Biochemist: The target is the winged helix-turn-helix transcriptional regulator from Candidatus Limadaptatus, and the binder is a nanobody.
Target sequence: MEEKKFISICKALGDNNRMKIVKMLKKGSLCANDILKHLDCSQPTLSYHMKLLVESGIVRSRKQGLWTFYTVDRRVADNFAAHIVNVCTPAEELAKDADPAK
Starting nanobody: QVQLVESGGGSVQAGGSLRLSCAASGSISSLSDMGWFRQAPGKEREGVAALNVGTGKTYYADSVKGRFTVSLDNAKNTVYLQMNSLKPEDTALYYCAADDKNNETVYGYFDISYWGQGTQVTVSA

Structure prediction before any mutation:
Amino acid sequence: MEEKKFISICKALGDNNRMKIVKMLKKGSLCANDILKHLDCSQPTLSYHMKLLVESGIVRSRKQGLWTFYTVDRRVADNFAAHIVNVCTPAEELAKDADPAK
Amino acid sequence: QVQLVESGGGSVQAGGSLRLSCAASGSISSLSDMGWFRQAPGKEREGVAALNVGTGKTYYADSVKGRFTVSLDNAKNTVYLQMNSLKPEDTALYYCAADDKNNETVYGYFDISYWGQGTQVTVSA
């Protein structure tokens, strides 16, 4: 995963409301009105949150008429999780006995 | 750009019917979807009905299914909302809305490309 995209996803998920939104999407696709029913925020505030989630790539949007539906991008989420593991893994464990010139 | 002009609002008794019209002009070839939103006093603006201009597929809010019909006259670039079996809770300011094929920033209704001025529908008990 590109580092710039990884940081963007970290920033998008680093908010209480945006994490709550992502957890709601575990059920599948939801539209903005469905999400609003469970948040204490205005539609413009939700639009801002969804903008950040979609622009990071962790959430995809799809229009049906004039409604917008949201879902978690599973491929992006899986790549993000793998990237966290890699970033947090000590160099000696990644090498698997392959010493890079030492 | 695109201009949307609504007409057909008014007052009617419960059980009655109204037909709203929205004429589109300007760069209308760029539109992907057209439809209707409404806003009652003290409530958030909500989607009512919409259609995809290219496919003709229609979409409705659950509260209006079976009572409202959205349609498009391609020759006149006019979208209609036929409202039957009207109820007092349908009382609202009705807005025509249209979205551009290239509008990739829609995250809620605030981001929809084009809006009409609104036409009032009042349904008395």
Everything said here about binding comes from computed models; none of it has been measured at the bench.

Biochemist: Counting residues sequentially along each chain, the first variant carries three mutations in the nanobody: Tyr59→Asp in CDR2, and Ala98→Leu and Tyr107→Phe in CDR3. How does it compare with the starting design?

Structural biologist: It is predicted to be strongly deleterious, so the starting design remains the running best. In that design, Tyr59 lies against Gln64, Gly65 and Trp67 of the target, Ala98 just reaches target Leu66, and Tyr107 sits among Ser47, Met50, Lys51 and Val54 on the target's helices. With the mutations, the model finds no dependable placement for the nanobody. Swapping an aromatic ring for a small charged group at 59 probably hurts, but three changes came together and none can be blamed alone.

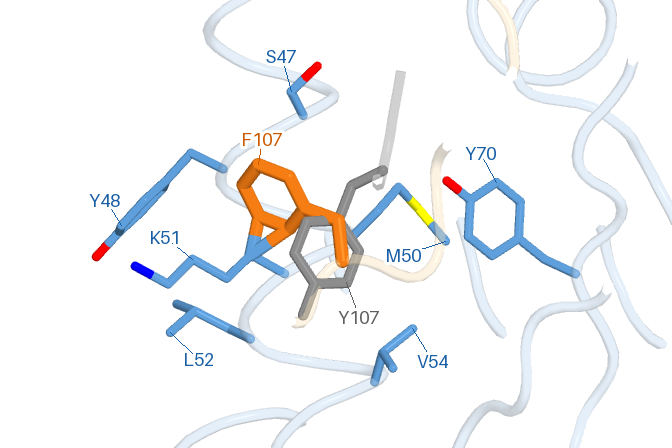
Close-up of Tyr107→Phe, with the old side chain in gray, the new one in orange and target residues including Ser47, Met50, Lys51, Val54 and Tyr70 in blue. In every panel, a dashed line is a polar contact in that particular model; a bond that most other predictions lack is treated as absent in the text.

Biochemist: Next, two mutations on the starting design: Asp33→Gln in CDR1 and Ala50→Val in CDR2. Both positions face the target's Gly65-Leu66 loop. What happens?

Structural biologist: This variant ranks far worse, and the running best is unchanged. Asp33 and Ala50 both contact target Gly65 and Leu66, and Ala50 also touches target Trp67. Once they are replaced, the predicted binding pose can't be trusted. Gln33 loses a negative charge near the target's Lys63, and Val50 adds bulk where a small residue fitted; either could plausibly matter, and the pair doesn't separate them.

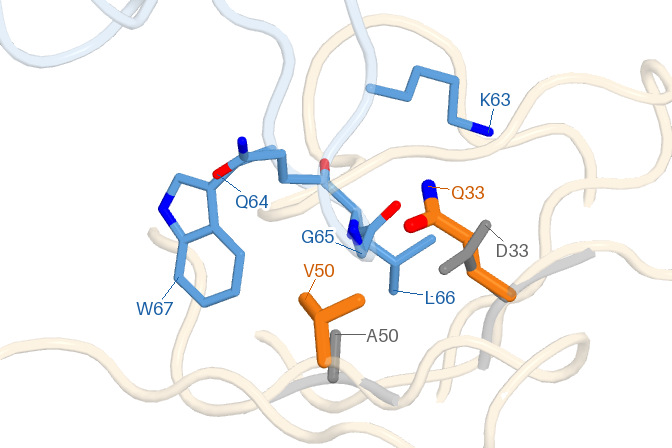
Close-up of Asp33→Gln and Ala50→Val, laid onto the earlier design's pose, with target residues Lys63, Gln64, Gly65, Leu66 and Trp67.

Biochemist: Take Ser32→Gly, a single mutation in CDR1, right beside Asp33. Does losing that hydroxymethyl group matter?

Structural biologist: It is predicted to be neutral, so the mutation isn't adopted. Ser32 makes only a marginal contact with target Lys63, and Gly32 makes no lasting one. There was probably little to lose: a small side chain at the edge of the interface seems to contribute almost nothing here.

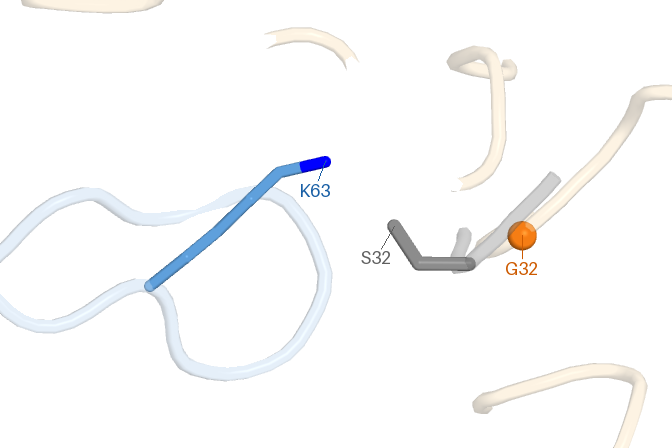
Close-up of Ser32→Gly, with target residue Lys63.

Biochemist: Now a CDR3 variant with three mutations: Asn102→Arg, Gly108→Val and Ile112→Leu. One adds charge, one gives a bare glycine a side chain, and one merely reshapes a hydrophobic residue. Where does it land?

Structural biologist: It is more likely to bind, by the model, and all three mutations go into the new running best. The clearest change is at 108. Gly108 only grazed the target, whereas Val108 nestles against Ala32, Gln43, Leu46 and Ser47 on the target's helices. Leu112 keeps the contact with target Leu66 that Ile112 had, and residue 102 has no steady target contact before or after. Ala50 loses its touch on target Trp67. The new hydrophobic contact at 108 is the likeliest source of the gain, though no variant tests it alone.

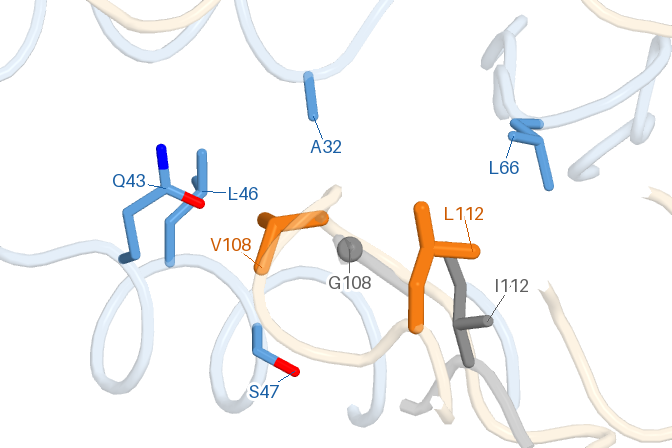
Close-up of Gly108→Val and Ile112→Leu, with target residues Ala32, Gln43, Leu46, Ser47 and Leu66.

Biochemist: On that new background, consider Met34→Val in CDR1 with Tyr107→Asp in CDR3. How does the pair fare?

Structural biologist: The modelled interface deteriorates badly, and the running best stands. Met34 makes only a glancing contact with target Leu66. Tyr107 is far more involved: its side chain lies against Ser47, Met50, Lys51, Val54 and Tyr70 of the target, while its backbone hydrogen-bonds to target Tyr70. None of this survives in a reliable pose. Asp107 is short and charged, which probably suits the partly greasy surface around Met50 and Val54 poorly, although Val34 was changed too.

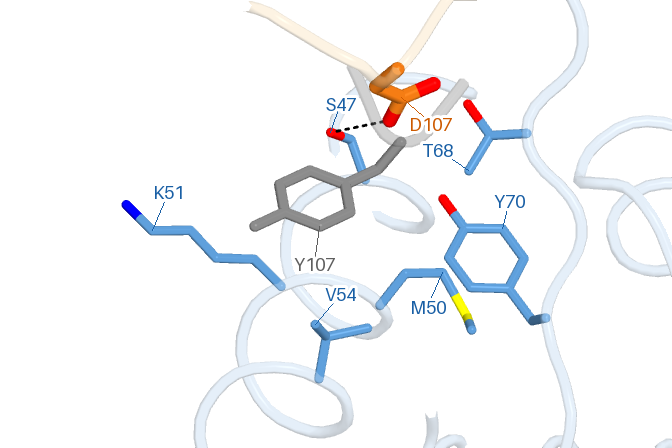
Close-up of Tyr107→Asp, with target residues Ser47, Met50, Lys51, Val54, Thr68 and Tyr70.

Biochemist: Three mutations again: Asp33→Asn in CDR1, Tyr59→Val in CDR2, and Leu112→Ile in CDR3, the last restoring the starting residue. What does the model say?

Structural biologist: Affinity is expected to fall sharply, so nothing is carried forward. Asp33 and Leu112 both meet target Leu66, and Tyr59 covers Gln64, Gly65 and Trp67; the model no longer places any of the three with confidence. Asn33 removes a negative charge and Val59 removes an aromatic ring, both reasonable suspects. Ile112 already worked in the starting design, so it seems a less likely cause, but the mutations weren't tested apart.

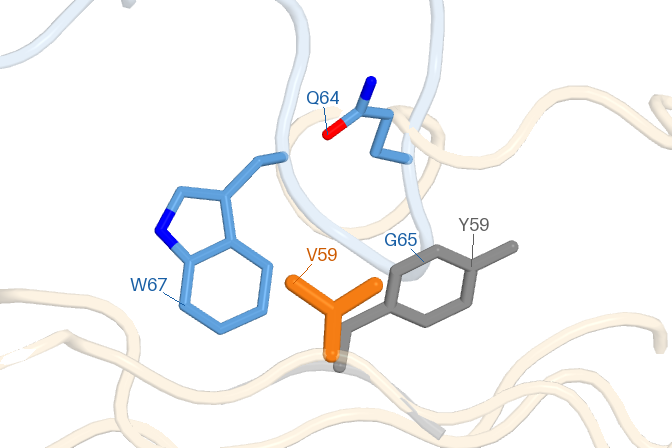
Close-up of Tyr59→Val, laid onto the earlier design's pose, with target residues Gln64, Gly65 and Trp67.

Biochemist: Here is a cleaner test in CDR3: Asp99→Leu alone. Can a hydrophobic side chain take over from the acid?

Structural biologist: No, this variant ranks far worse, and Asp99 stays. Asp99 forms a salt bridge with target Lys63. Leu99 manages only faint contact with Lys63 and Leu66. The likely reason is charge: leucine cannot pair with the lysine, and the slight contact with target Leu66 doesn't make up for it.

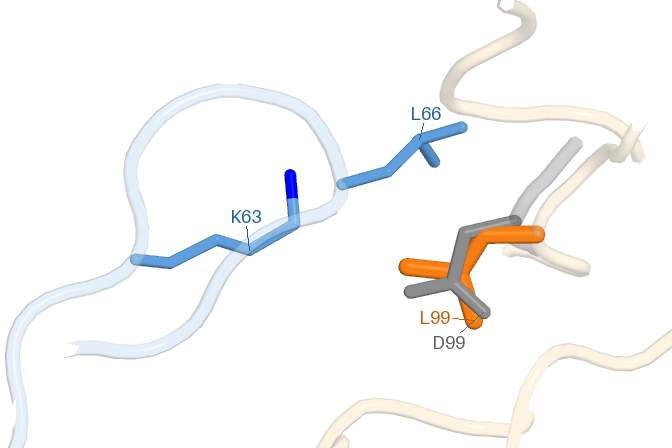
Close-up of Asp99→Leu, with target residues Lys63 and Leu66.

Biochemist: Tyr59 has so far changed only in company. What if Tyr59→Asn is made by itself?

Structural biologist: It is predicted to be deleterious, plainly but less drastically than the variants that altered Tyr59 alongside other residues. The running best keeps its tyrosine. Asn59 still rests against target Trp67 but gives up Gln64 and Gly65, and neighbouring Ala50 loses its contact with Gly65 as well. Asparagine is smaller and has no ring, so it probably covers this strand and loop less fully.

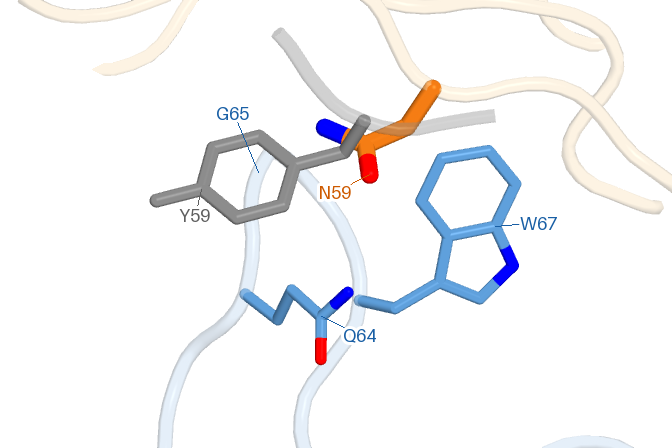
Close-up of Tyr59→Asn, with target residues Gln64, Gly65 and Trp67.

Biochemist: Likewise for CDR3: Tyr107→Phe, now alone. The ring stays and only the hydroxyl goes.

Structural biologist: Even so, the variant is much less likely to bind, by the model, and Tyr107 is retained. The pose around target Ser47, Met50, Lys51, Val54 and Tyr70 is no longer dependable. This suggests that the aromatic ring isn't enough and the polar hydroxyl matters. The contacts don't show how, since the recorded hydrogen bond to target Tyr70 comes from the nanobody's backbone rather than from this side chain.

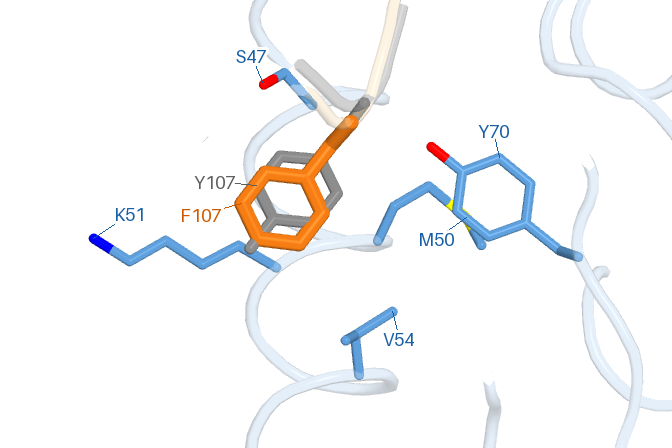
Close-up of Tyr107→Phe on the running best, with target residues Ser47, Met50, Lys51, Val54 and Tyr70.

Biochemist: Combine the two sites, then: Tyr59→Asn in CDR2 with Tyr107→Val in CDR3.

Structural biologist: The pair ranks far worse and is set aside. Both tyrosines lose their confidently modelled contacts, Tyr59 with the target's Gln64-Trp67 stretch and Tyr107 with its helices and Tyr70. Asn59 alone was harmful to a lesser degree, so Val107, which lacks both ring and hydroxyl, probably adds to the damage, though it was never tried by itself.

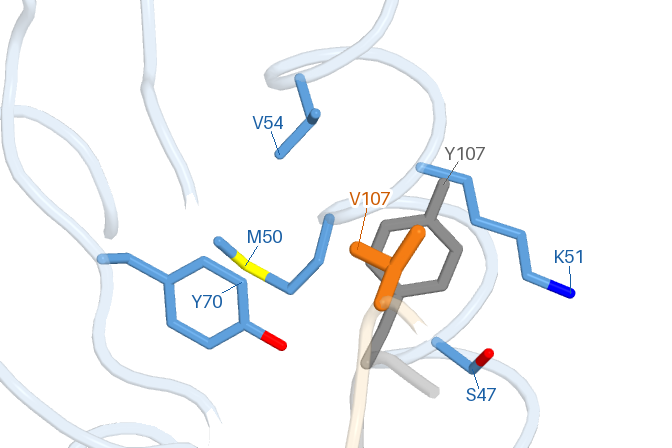
Close-up of Tyr107→Val, with target residues Ser47, Met50, Lys51, Val54 and Tyr70.

Biochemist: Another triple: Asp33→Glu in CDR1, with Ala97→Lys and Phe110→Ile in CDR3. Glutamate at least keeps the negative charge. Is that enough?

Structural biologist: Not in this combination, which is predicted to be severely deleterious; the running best holds. Asp33 contacts target Gly65 and Leu66, Ala97 brushes Leu66, and Phe110 lies over Gln43 and Pro44. No reliable arrangement remains afterwards. Lys97 puts a long, charged side chain where a tiny one sat near target Leu66, a plausible source of trouble, but the longer Glu33 and the altered residue 110 may share the blame.

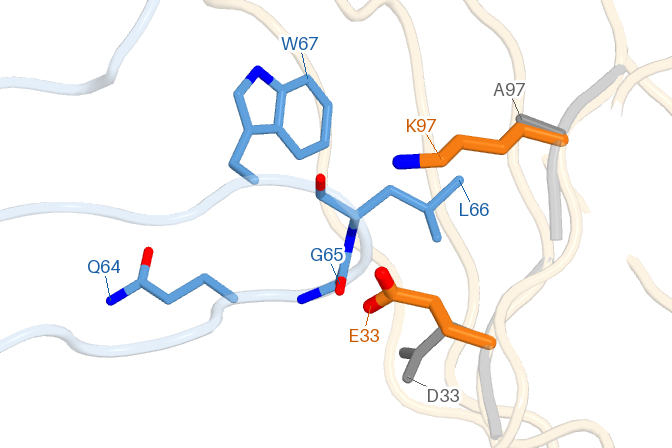
Close-up of Asp33→Glu and Ala97→Lys, laid onto the earlier design's pose, with target residues Gln64, Gly65, Leu66 and Trp67.

Biochemist: The next two mutations sit away from the target: Gly54→Asp in CDR2 and Thr105→Val in CDR3. Should anything change?

Structural biologist: Yes, the modelled interface improves, and both mutations join the running best. Neither residue has a steady target contact, before or after. The one recorded gain is elsewhere: the nanobody's framework residue Glu44 now hydrogen-bonds to target Gln43. How the mutations lead to that isn't clear from the contacts, and their separate contributions are unknown.

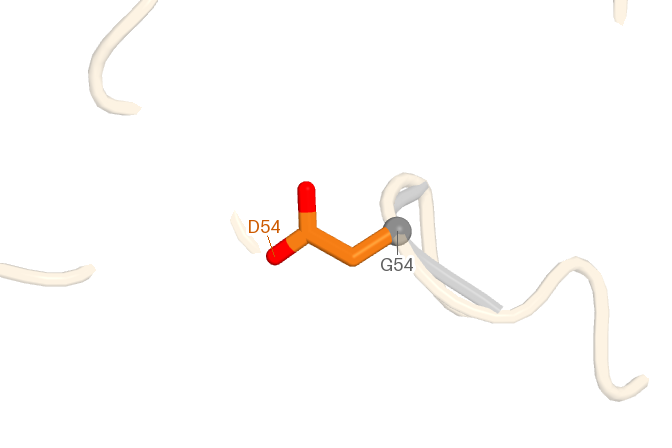
Close-up of Gly54→Asp, with no target residue close enough to be drawn.

Biochemist: Consider Gly35→Ile in CDR1 together with Phe110→Tyr in CDR3.

Structural biologist: This variant is expected to bind much more weakly, and neither mutation is kept. Gly35 lightly meets target Leu66, while Phe110 contacts Gln43 and Pro44; the model can't place their replacements confidently. A bulky, branched isoleucine in place of glycine may well crowd the site, but the pair alone can't exclude an effect from Tyr110.

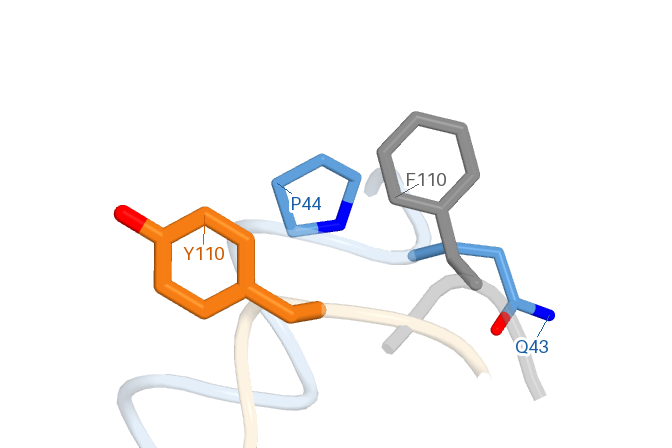
Close-up of Phe110→Tyr, laid onto the earlier design's pose, with target residues Gln43 and Pro44.

Biochemist: Gly35→Val on its own should help to separate them.

Structural biologist: It also ranks far worse, so Gly35 stays. Only the light touch on target Leu66 was there to lose, so the missing contact hardly explains so large a drop. Size is the likelier reason: valine, like isoleucine, adds a branched side chain where glycine has none.

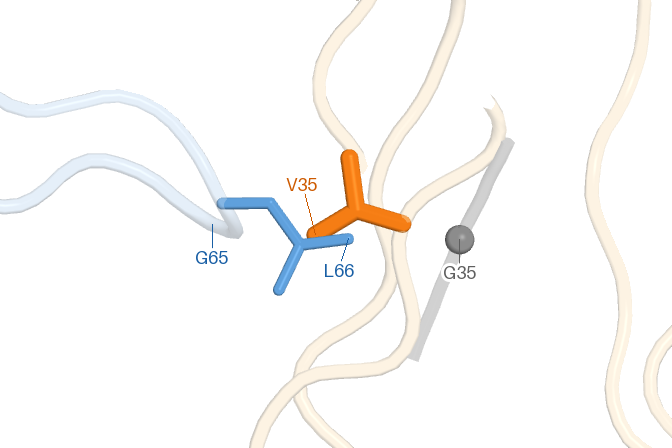
Close-up of Gly35→Val, laid onto the earlier design's pose, with target residues Gly65 and Leu66.

Biochemist: Near the end of CDR3, what about Asp111→Tyr?

Structural biologist: The mutation is predicted to be highly deleterious, and Asp111 is kept. Asp111 hydrogen-bonds to target Ser47, and with tyrosine there the pose loses its credibility. Tyrosine is much larger and lacks the acid's charge, so it probably can't fill the same small polar role.

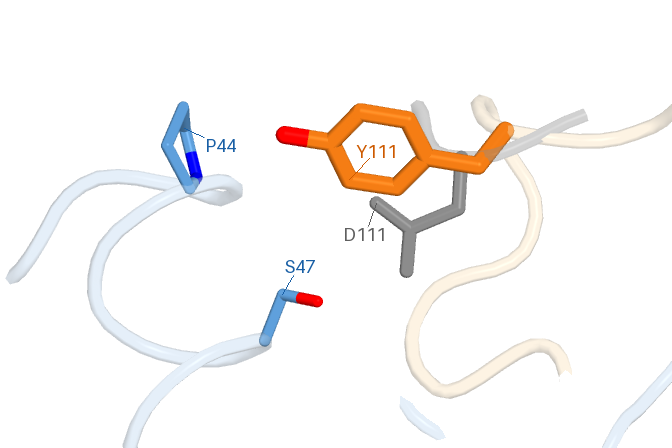
Close-up of Asp111→Tyr, with target residues Pro44 and Ser47.

Biochemist: Position 110 has changed only alongside others. Try Phe110→Leu alone.

Structural biologist: The model sees no real difference, so phenylalanine remains in the running best. Leu110 keeps the contacts with target Gln43 and Pro44. An aromatic ring therefore seems unnecessary here, unlike at Tyr59.

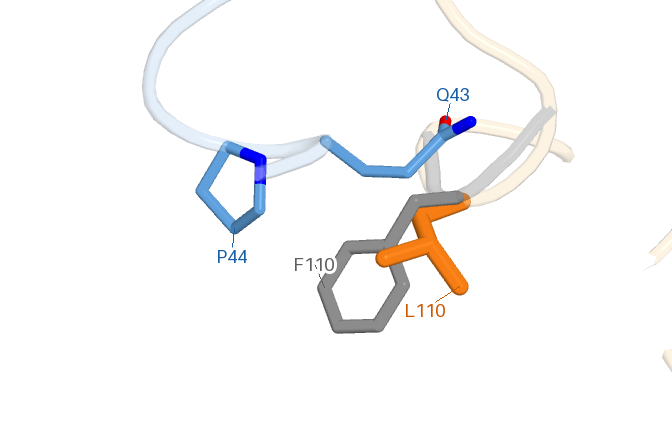
Close-up of Phe110→Leu, with target residues Gln43 and Pro44.

Biochemist: And the much smaller Phe110→Ala?

Structural biologist: That ranks better and becomes the running best. Ala110 still meets target Gln43 but gives up Pro44. Bulk evidently isn't required at this spot, but a lost contact cannot explain a gain, so the cause stays open.

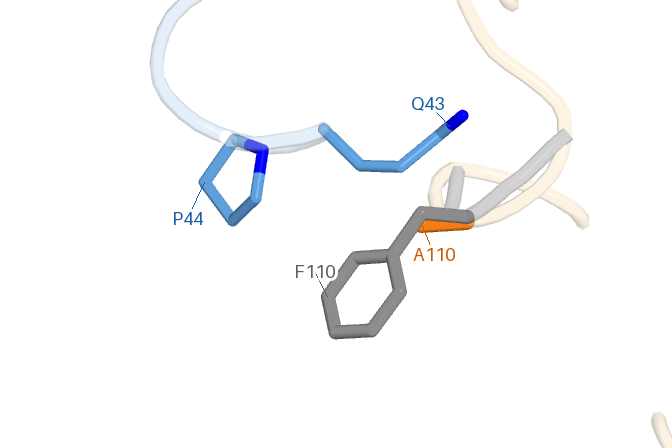
Close-up of Phe110→Ala, with target residues Gln43 and Pro44.

Biochemist: Which design comes out on top overall, and what does it carry?

Structural biologist: The last variant does. It combines Gly54→Asp, Asn102→Arg, Thr105→Val, Gly108→Val, Phe110→Ala and Ile112→Leu, and is predicted to bind far better than the starting design, with moderate confidence in the modelled interface.
Final nanobody: QVQLVESGGGSVQAGGSLRLSCAASGSISSLSDMGWFRQAPGKEREGVAALNVDTGKTYYADSVKGRFTVSLDNAKNTVYLQMNSLKPEDTALYYCAADDKRNEVVYVYADLSYWGQGTQVTVSA

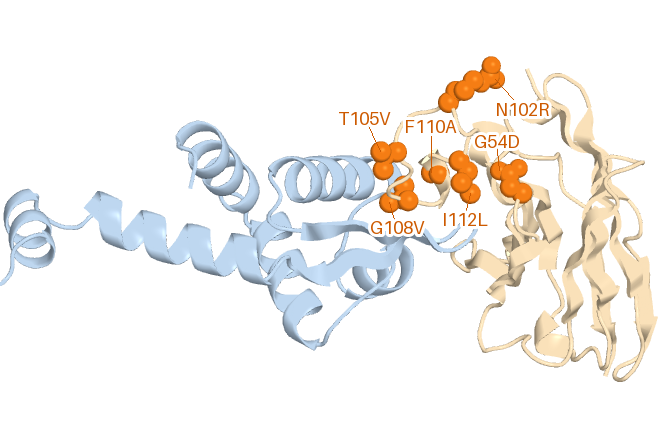
The whole final complex, with the target in pale blue, the nanobody in pale orange and the side chains that differ from the start as orange spheres.

Biochemist: So what does this target want from a binder?

Structural biologist: The predictions favor an acid facing target Lys63. Asp99 is the clearest case, since leucine fails there alone. Asp33 also pairs with Lys63 in the final model, and its Gln, Asn and Glu replacements all fail, though always alongside other mutations.

They favor tyrosine at 107, against the target's helices and Tyr70: even phenylalanine alone is strongly disfavored. Tyrosine is also preferred at 59, over target Gln64, Gly65 and Trp67, where asparagine alone is worse.

Near target Ser47, Asp111 should stay rather than become tyrosine. A modest hydrophobic residue such as Val108 looks useful against Ala32, Gln43, Leu46 and Ser47, with the caveat that it arrived with two other mutations. At 112, leucine or isoleucine can meet target Leu66.

Biochemist: And what should a designer avoid?

Structural biologist: Bulk at Gly35, above all. Enlarging Ala50, Ala97 or Ala98 also looks risky, although each was tested only in combination. At 110, small is favored: alanine beats phenylalanine, and leucine merely equals it. Finally, residues without target contact still deserve attention, because the Asp54 and Val105 pair is predicted to help for reasons the contacts only partly reveal.